Biochemist: The target is RNA-binding S4 domain-containing protein, from Archaea, and the binder is a nanobody.
Target sequence: MDKDYIELNTIIKLLNFATSGGEAKMFIRSGKVIVNGIVETRNGKKLRKGDIIEIQGKKYTPDKFIKK
Starting nanobody sequence: QVQLVESGGGVVQTGDSLMLSCTVSGHTSDIIAIGWFRQTPRKQREFVAAIVLGFDNEIYGNSVKGRFTVSRDNAKNMVYLRMNSLKPEDTAVYFCAVNLNPYGVVKDPKDYNYWGQGTQVTVSS

Structure prediction before any mutation:
């Protein structure tokens, strides 16, 4: 795990808002995910340390999952 | 290498509660999730519950949601599974396991890298 990013769809699956990549894609494309204050619909959006993800009013950071 | 040891299994009656423990040792800094799975003879391992470290969210299988609680004591490197309202269909060998890969599926046993030896839970009628 040596990338400086993690994809949004992976985060959606880790949070259990989806159980598969296809389900994660549909969840993201439905406009339920906010990244850094802006609705994000790109399934493969690269998230980096310091990014803020908001879903259903709760905020998350991807930092634990990025080793660089 | 990560080592896992389950404990707390036993024989109980329908409606009883039981708490399983999992001691996690070795190289723990890369653990993404710690999960509980169960297996009966002739069936594949069934996902029971997991904690995703970093988010601290708990994930439950449909058959145990509302009855089981997974929790963690980070200071002691322990993960617990509290099982309430036990039914005969909960009878199984229970395993704890660790997932080191955030790109895997938390509910899929194939994505877990290290496994304990298992502890038997038997729920009599």
């Amino acid at each position: 795990m040596d990338k400086d990013y993690i994809e949004l769809n992976t985060i959606i699956k880790l949070l259990n808002f989806a159980t598969s990549g296809g389900e994660a894609k549909m969840f993201i494309r439905s406009g339920k995910v906010i990244v850094n204050g802006i609705v994000e619909t790109r399934n493969g959006k690269k998230l980096r340390k310091g990014d803020i993800i908001e879903i259903q009013g709760k905020k998350y950071t991807p930092d634990k999952f990025i080793k660089k | 290498q990560v080592q896992l040891v389950e404990s707390g299994g036993g024989v109980v009656q329908t409606g009883d509660s039981l708490m399983l423990s999992c001691t996690v040792s070795g190289h723990t800094s890369d653990i993404i999730a710690i999960g509980w799975f169960r297996q009966t003879p002739r069936k594949q391992r069934e996902f029971v519950a997991a904690i995703v470290l970093g988010f601290d969210n708990e994930i439950y299988g449909n058959s145990v949601k509302g009855r089981f609680t997974v929790s963690r004591d980070n200071a002691k490197n322990m993960v617990y599974l509290r099982m309430n309202s036990l039914k005969p269909e909960d009878t199984a060998v229970y395993f704890c396991a660790v997932n080191l890969n955030p790109y895997g599926v938390v509910k899929d046993p194939k994505d877990y890298n290290y496994w304990g030896q298992g502890t038997q839970v038997t729920v009599s009628s």
All structures here are computed, and each effect is judged from a structure prediction model's score for the interface, not from a measurement. Residues are numbered sequentially along each chain. The first step makes one mutation in the nanobody's CDR2 loop, Phe55→Leu. What does it do?

Structural biologist: Predicted binding is reduced, so the starting design remains the current lead. Its Phe55 sits among the target's Ile11, Leu14, Leu15, Tyr60 and Phe65, a largely greasy pocket. With leucine, the model no longer places the residue confidently, so there are no new contacts to read. Leucine is also greasy, but smaller and without a ring, so it probably fills this pocket less well.

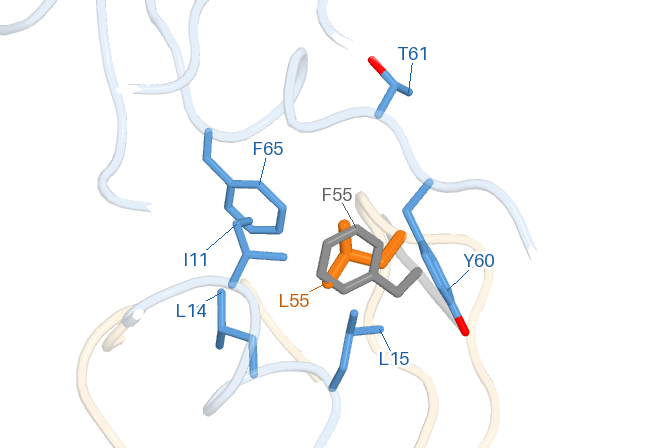
Close-up of Phe55→Leu, with the old side chain in gray, the new one in orange, and target residues Ile11, Leu14, Leu15, Tyr60, Thr61 and Phe65 in blue. Each close-up shows one of several predicted models, with close polar atoms joined by dashes; only those that persist from model to model count as bonds in the text.

Biochemist: The next step puts three mutations into the starting design: Phe55→Met + Asn57→Asp in CDR2, and Tyr103→Lys in CDR3. How does the trio fare?

Structural biologist: The modelled interface deteriorates, and the lead stands. Before the change, Phe55 fills its pocket, Asn57 hydrogen-bonds through its side chain to the backbone of the target's Leu14 and touches Leu15, and Tyr103 rests against the target's Ile6 and Thr10. None of the three replacements is positioned reliably. Two of them bring charge to places where the old residues touched greasy side chains, which may be costly, but the step can't say which mutation does the damage.

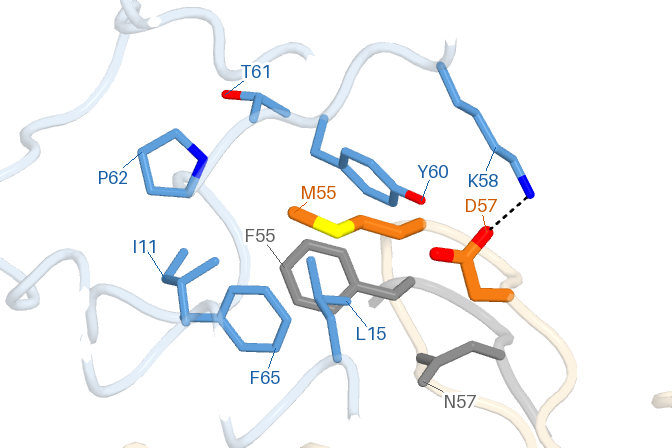
Close-up of Phe55→Met and Asn57→Asp, with target residues Ile11, Leu15, Lys58, Tyr60, Thr61, Pro62 and Phe65.

Biochemist: Another triple, again on the starting design: Ser29→Asp in CDR1, with Leu53→Glu + Asn57→Trp in CDR2. Does the complex gain or lose?

Structural biologist: It loses: the trio is predicted to destabilize the complex, so nothing is carried forward. Ser29 makes only slight contact with the target's Lys64 and Lys67, and Leu53 is just as light on Lys64 and Phe65. Asn57 has the firmer role, with its hydrogen bond to Leu14's backbone. On charge alone, two new acids near lysines might look attractive, yet the model finds no dependable position for any of the new residues. Tryptophan is much larger than asparagine and may crowd the site, though the three effects can't be separated.

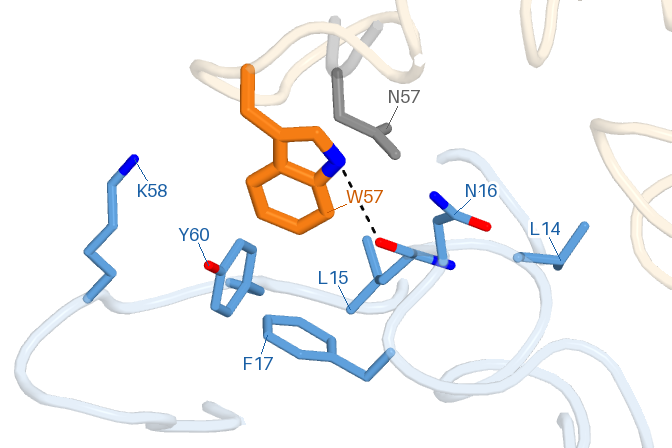
Close-up of Asn57→Trp, with target residues Leu14, Leu15, Asn16, Phe17, Lys58 and Tyr60.

Biochemist: Back to a single mutation on the starting design, Phe55→Tyr. This keeps the aromatic ring and adds a hydroxyl. What is the result?

Structural biologist: Computed binding goes down, and phenylalanine stays. Its neighbours are still Ile11, Leu14, Leu15, Tyr60 and Phe65 of the target, while the tyrosine has no trustworthy placement. The ring is kept, so the likeliest problem is the added polar group in mostly greasy surroundings.

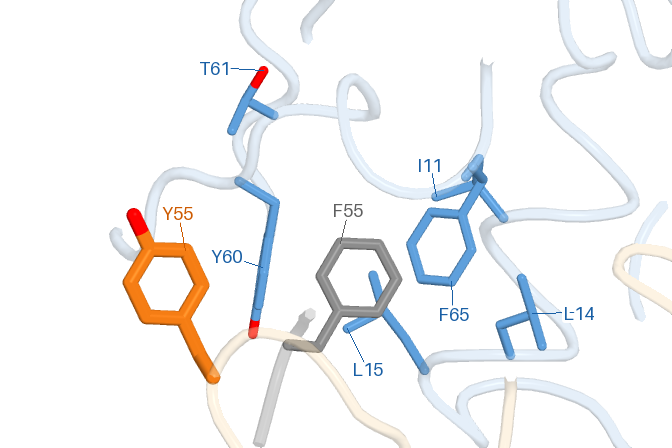
Close-up of Phe55→Tyr, the variant laid onto the earlier design's pose, with target residues Ile11, Leu14, Leu15, Tyr60, Thr61 and Phe65.

Biochemist: Now CDR3, with Lys107→Leu alone on the starting design. The mutation trades a positive charge for a greasy side chain. Does it matter?

Structural biologist: Yes, predicted binding is reduced and the lead is unchanged. Lys107 only grazes the target's Asn16 and Thr19, both polar, and the leucine's position is uncertain. A greasy side chain has little to offer two polar neighbours, but contacts this slight don't really account for the loss.

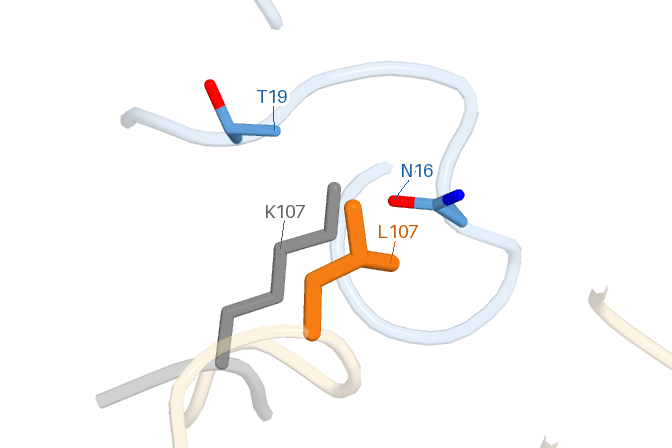
Close-up of Lys107→Leu, with target residues Asn16 and Thr19.

Biochemist: The following step returns to CDR2 with Asn57→Val, on its own in the starting design. It removes the side chain that bonds to Leu14's backbone. What happens?

Structural biologist: Predicted binding is improved, and the Val57 design becomes the current lead. The hydrogen bond to Leu14's backbone is gone, but Val57 still packs against the target's Leu15. Elsewhere, the binder's Tyr103 gains a hydrogen bond to the target's Glu7. A plausible reading is that a small greasy side chain suits Leu15 well enough to outweigh the lost bond.

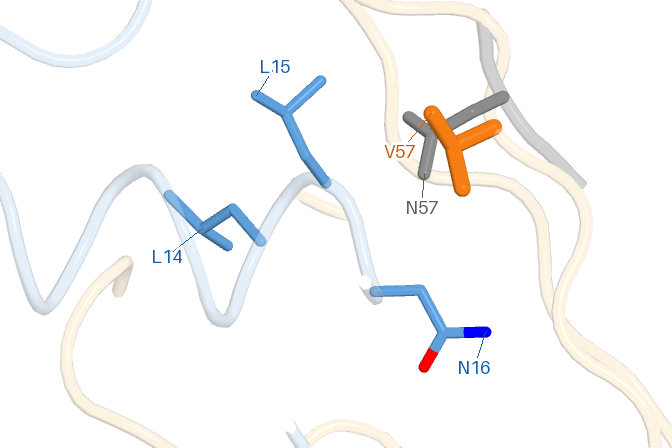
Close-up of Asn57→Val, with target residues Leu14, Leu15 and Asn16.

Biochemist: With Val57 in place, Leu53→Glu is tested alone. It puts an acid in CDR2 near the target's Lys64. Does the charge pairing pay?

Structural biologist: Not in the model: the mutation is predicted to destabilize the complex strongly, and Leu53 is kept. Leu53 has only light contact with Lys64 and Phe65, and no confident position emerges for the glutamate. An acid may be poorly placed beside Phe65, but so slight a contact doesn't explain so large a drop.

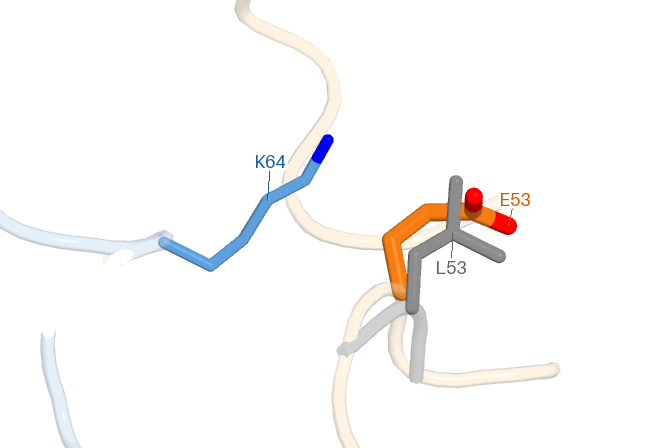
Close-up of Leu53→Glu, with target residue Lys64.

Biochemist: The same position then receives an uncharged aromatic, Leu53→Tyr, again on the Val57 lead. Is that any different?

Structural biologist: Computed binding again goes down by a large margin, so leucine holds its place. The old contacts are the same faint ones to Lys64 and Phe65, and the tyrosine can't be located with confidence. Tyrosine is bulkier than leucine and may not fit, but here too the visible contacts leave most of the loss unexplained.

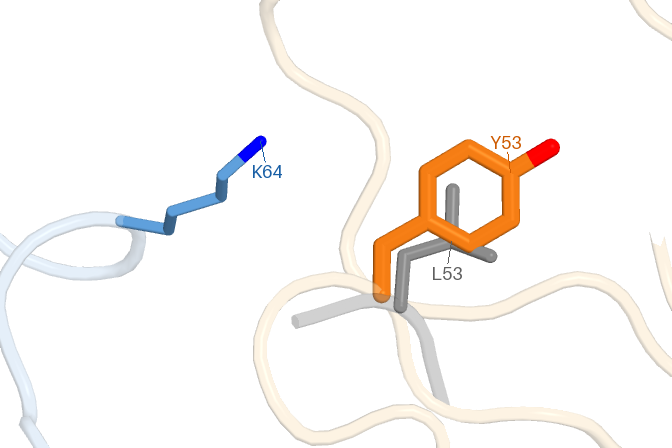
Close-up of Leu53→Tyr, with target residue Lys64.

Biochemist: Next comes a triple on the Val57 lead: Val52→Tyr + Phe55→Val in CDR2, with Tyr103→Arg in CDR3. How does it rank?

Structural biologist: Far below the lead, so all three are dropped. In the lead, Val52 packs on the target's Leu14 and Phe65, Phe55 fills the pocket beside it, and Tyr103 touches Ile6 and Thr10 while hydrogen-bonding to Glu7. The modelled positions of all three replacements are unreliable. Swapping a small residue for a large one and a large one for a small one may upset the fit in CDR2, but the step doesn't show how much each mutation contributes.

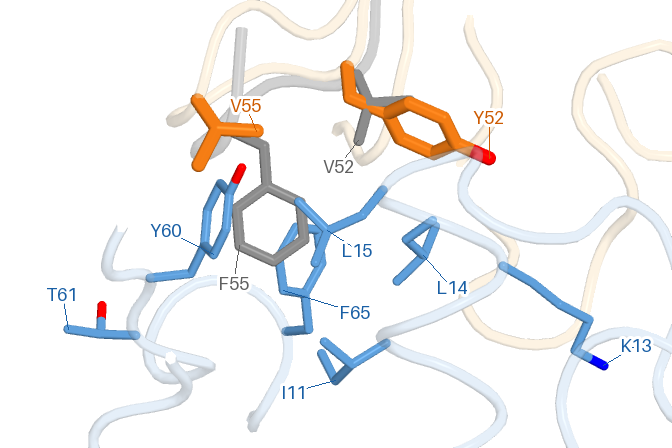
Close-up of Phe55→Val and Val52→Tyr, the variant laid onto the earlier design's pose, with target residues Ile11, Lys13, Leu14, Leu15, Tyr60, Thr61 and Phe65.

Biochemist: Phe55→Leu comes round again, now on the Val57 lead. Does the new neighbour change the answer?

Structural biologist: No. Predicted binding is greatly reduced, a bigger fall than the same mutation gave in the starting design. Phe55 has kept all five of its pocket contacts, and the leucine again has no secure placement. The earlier inference still fits: without the ring, leucine probably fills the pocket less completely.

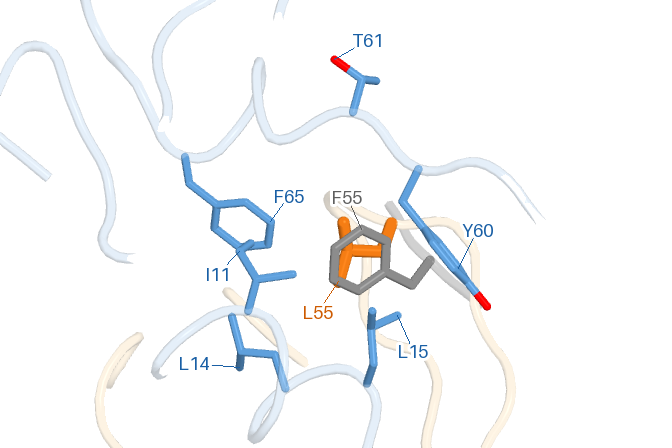
Close-up of Phe55→Leu in the Val57 design, with target residues Ile11, Leu14, Leu15, Tyr60, Thr61 and Phe65.

Biochemist: In CDR1, the step is Ile31→Asp on the same lead. The target's Lys64 is close by. What does the acid do?

Structural biologist: The modelled interface deteriorates badly, and Ile31 stays. Its recorded role is a hydrogen bond from its own backbone to Lys64, something an aspartate could in principle also make. The model gives no firm position for the aspartate, and the contacts don't explain the loss. What can be said is that a nearby lysine is not enough to make an acid welcome here.

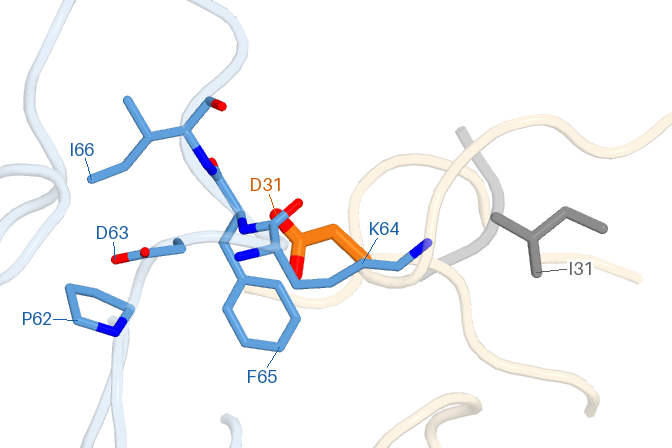
Close-up of Ile31→Asp, the variant laid onto the earlier design's pose, with target residues Pro62, Asp63, Lys64, Phe65 and Ile66.

Biochemist: A gentler change follows on the Val57 lead, Val52→Leu in CDR2. Both side chains are greasy. Is the complex indifferent?

Structural biologist: Far from it: predicted binding is sharply reduced, and valine remains. Val52 packs against the target's Leu14 and Phe65, whereas the leucine isn't confidently placed. Since the greasy character is preserved, the slightly greater size is the likelier problem, which would suggest a snug site.

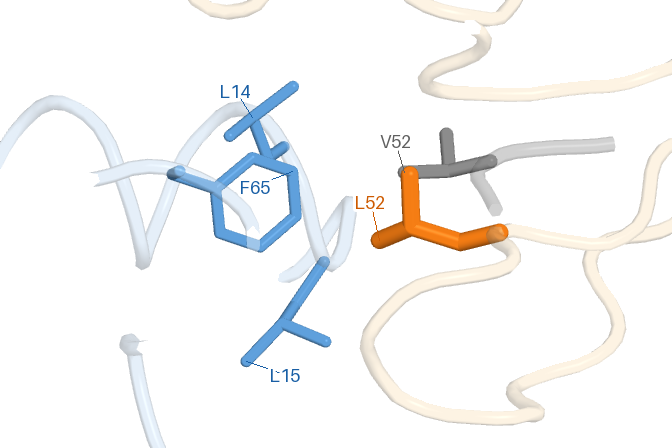
Close-up of Val52→Leu, with target residues Leu14, Leu15 and Phe65.

Biochemist: Position 55 now gets the largest aromatic, Phe55→Trp, on the same lead. Does more surface help?

Structural biologist: It is predicted to destabilize the complex by a wide margin, so Phe55 is retained. The phenylalanine already touches Ile11, Leu14, Leu15, Tyr60 and Phe65, and the tryptophan finds no settled position among them. Its extra bulk is probably more than the pocket can take.

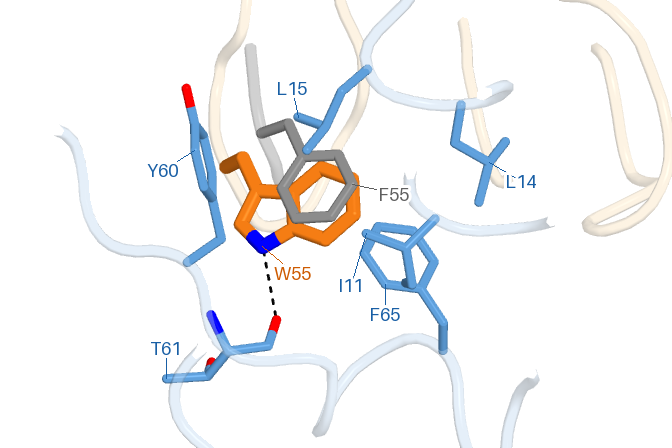
Close-up of Phe55→Trp, with target residues Ile11, Leu14, Leu15, Tyr60, Thr61 and Phe65.

Biochemist: Near the end of CDR2, Ile59→Trp is made on the Val57 lead. Ile59 packs on the target's Asn16. What does the bigger side chain do there?

Structural biologist: Computed binding goes up by a large margin, and the design with Val57 and Trp59 becomes the current lead. Trp59 packs on Lys13, Asn16 and Thr19, where isoleucine reached only Asn16. Nearby, the binder's Glu58 gains a hydrogen bond from its backbone to Asn16, and Tyr103 now also packs on Glu7. The broad aromatic side chain probably helps by covering more of the target's surface.

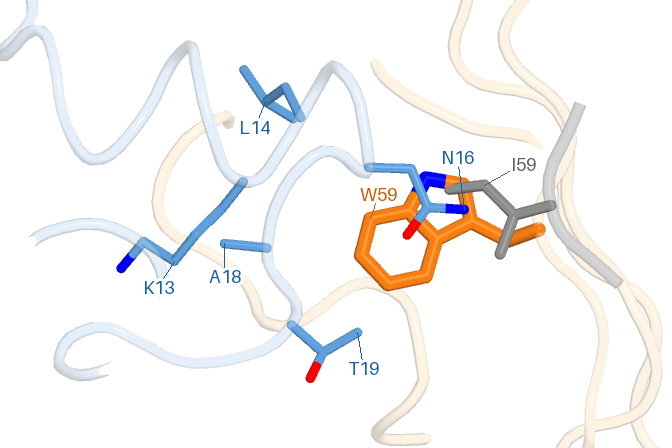
Close-up of Ile59→Trp, with target residues Lys13, Leu14, Asn16, Ala18 and Thr19.

Biochemist: On this Trp59 lead, CDR3 is changed by Pro102→Tyr. Can a large aromatic serve here too?

Structural biologist: The prediction says no: binding is far weaker in the model, and proline is kept. Pro102 packs on the target's Ile6 and Phe65, and the tyrosine has no clear position. Tyrosine is larger and carries a polar hydroxyl, so it may suit this compact, greasy contact poorly.

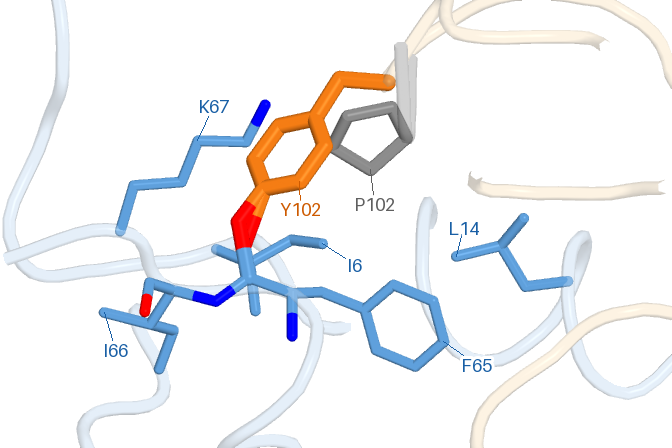
Close-up of Pro102→Tyr, with target residues Ile6, Leu14, Phe65, Ile66 and Lys67.

Biochemist: The next step makes three mutations on the Trp59 lead: Phe55→Leu + Val57→Ala in CDR2, and Val105→Gln in CDR3. What comes of the combination?

Structural biologist: Predicted binding is improved, and all three mutations are carried forward. Leu55 gives up Ile11 but still packs on Leu14, Leu15, Tyr60 and Phe65, and Ala57 stays against Leu15. Position 105 has no steady target contact before or after. Ser29 gains a hydrogen bond from its backbone to Lys64. In exchange, Glu58's bond to Asn16, Trp59's contact with Thr19 and Tyr103's contact with Ile6 are lost. Leu55 alone did worse in two earlier designs, both without Trp59, so either its companions or the new background may make it acceptable. The step can't say which.

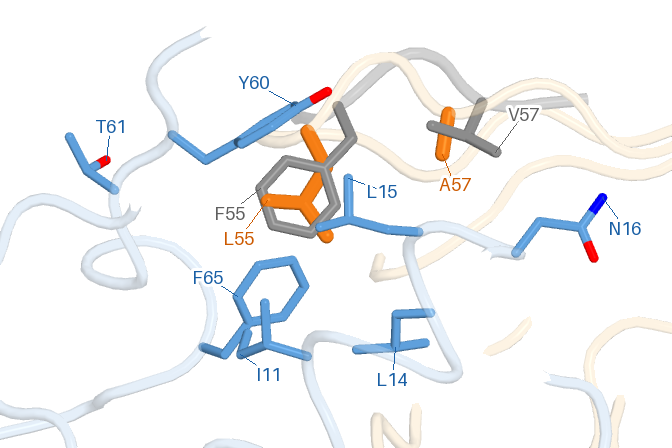
Close-up of Phe55→Leu and Val57→Ala, with target residues Ile11, Leu14, Leu15, Asn16, Tyr60, Thr61 and Phe65.

Biochemist: That was the last step. Which design finishes best, and what does this target want from a binder?

Structural biologist: The design from that last step is the overall best, with predicted binding far better than the start. It carries Leu55, Ala57, Trp59 and Gln105.
Final nanobody sequence: QVQLVESGGGVVQTGDSLMLSCTVSGHTSDIIAIGWFRQTPRKQREFVAAIVLGLDAEWYGNSVKGRFTVSRDNAKNMVYLRMNSLKPEDTAVYFCAVNLNPYGQVKDPKDYNYWGQGTQVTVSS

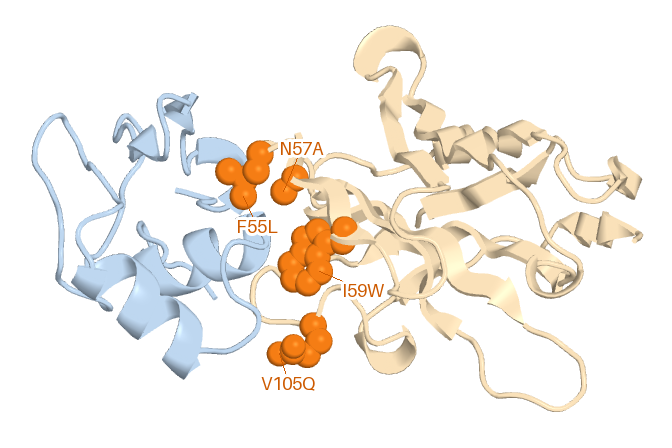
The whole final complex, with the target in pale blue, the nanobody in pale orange, and the side chains that differ from the start shown as orange spheres.

Biochemist: Then which positions carry the interface, and what does each need?

Structural biologist: CDR2 does most of the work. Position 55 needs a greasy side chain for the pocket formed by the target's Leu14, Leu15, Tyr60 and Phe65. Phenylalanine beats leucine, tyrosine and tryptophan when each is tried alone, yet leucine is accepted alongside Ala57 and Gln105 once Trp59 is present. Position 52 favors a compact valine against Leu14 and Phe65. Position 57 favors a small greasy residue against Leu15: valine is supported on its own, alanine only as part of a group. Position 59 gives the clearest gain, with a broad tryptophan that, in the final model, packs on Leu14 and Asn16 and hydrogen-bonds to Leu14's backbone.

Biochemist: And outside CDR2?

Structural biologist: In CDR3, the predictions favor keeping Pro102 against Ile6, and Tyr103, which in the final model hydrogen-bonds to Lys3 and Glu7. Lysine and arginine at 103 appear only in losing groups, so the case against them is suggestive. In CDR1, Ile32 packs on Phe65, while Ser29 and Ile31 bond to Lys64 through their backbones. What to avoid is adding acids at 31 or 53 just because a lysine is near, enlarging 52, 53 or 102, or replacing Lys107 with leucine. The reasons at 31, 53 and 107 remain unclear, and all of this is what the predictions favor, not proof of binding.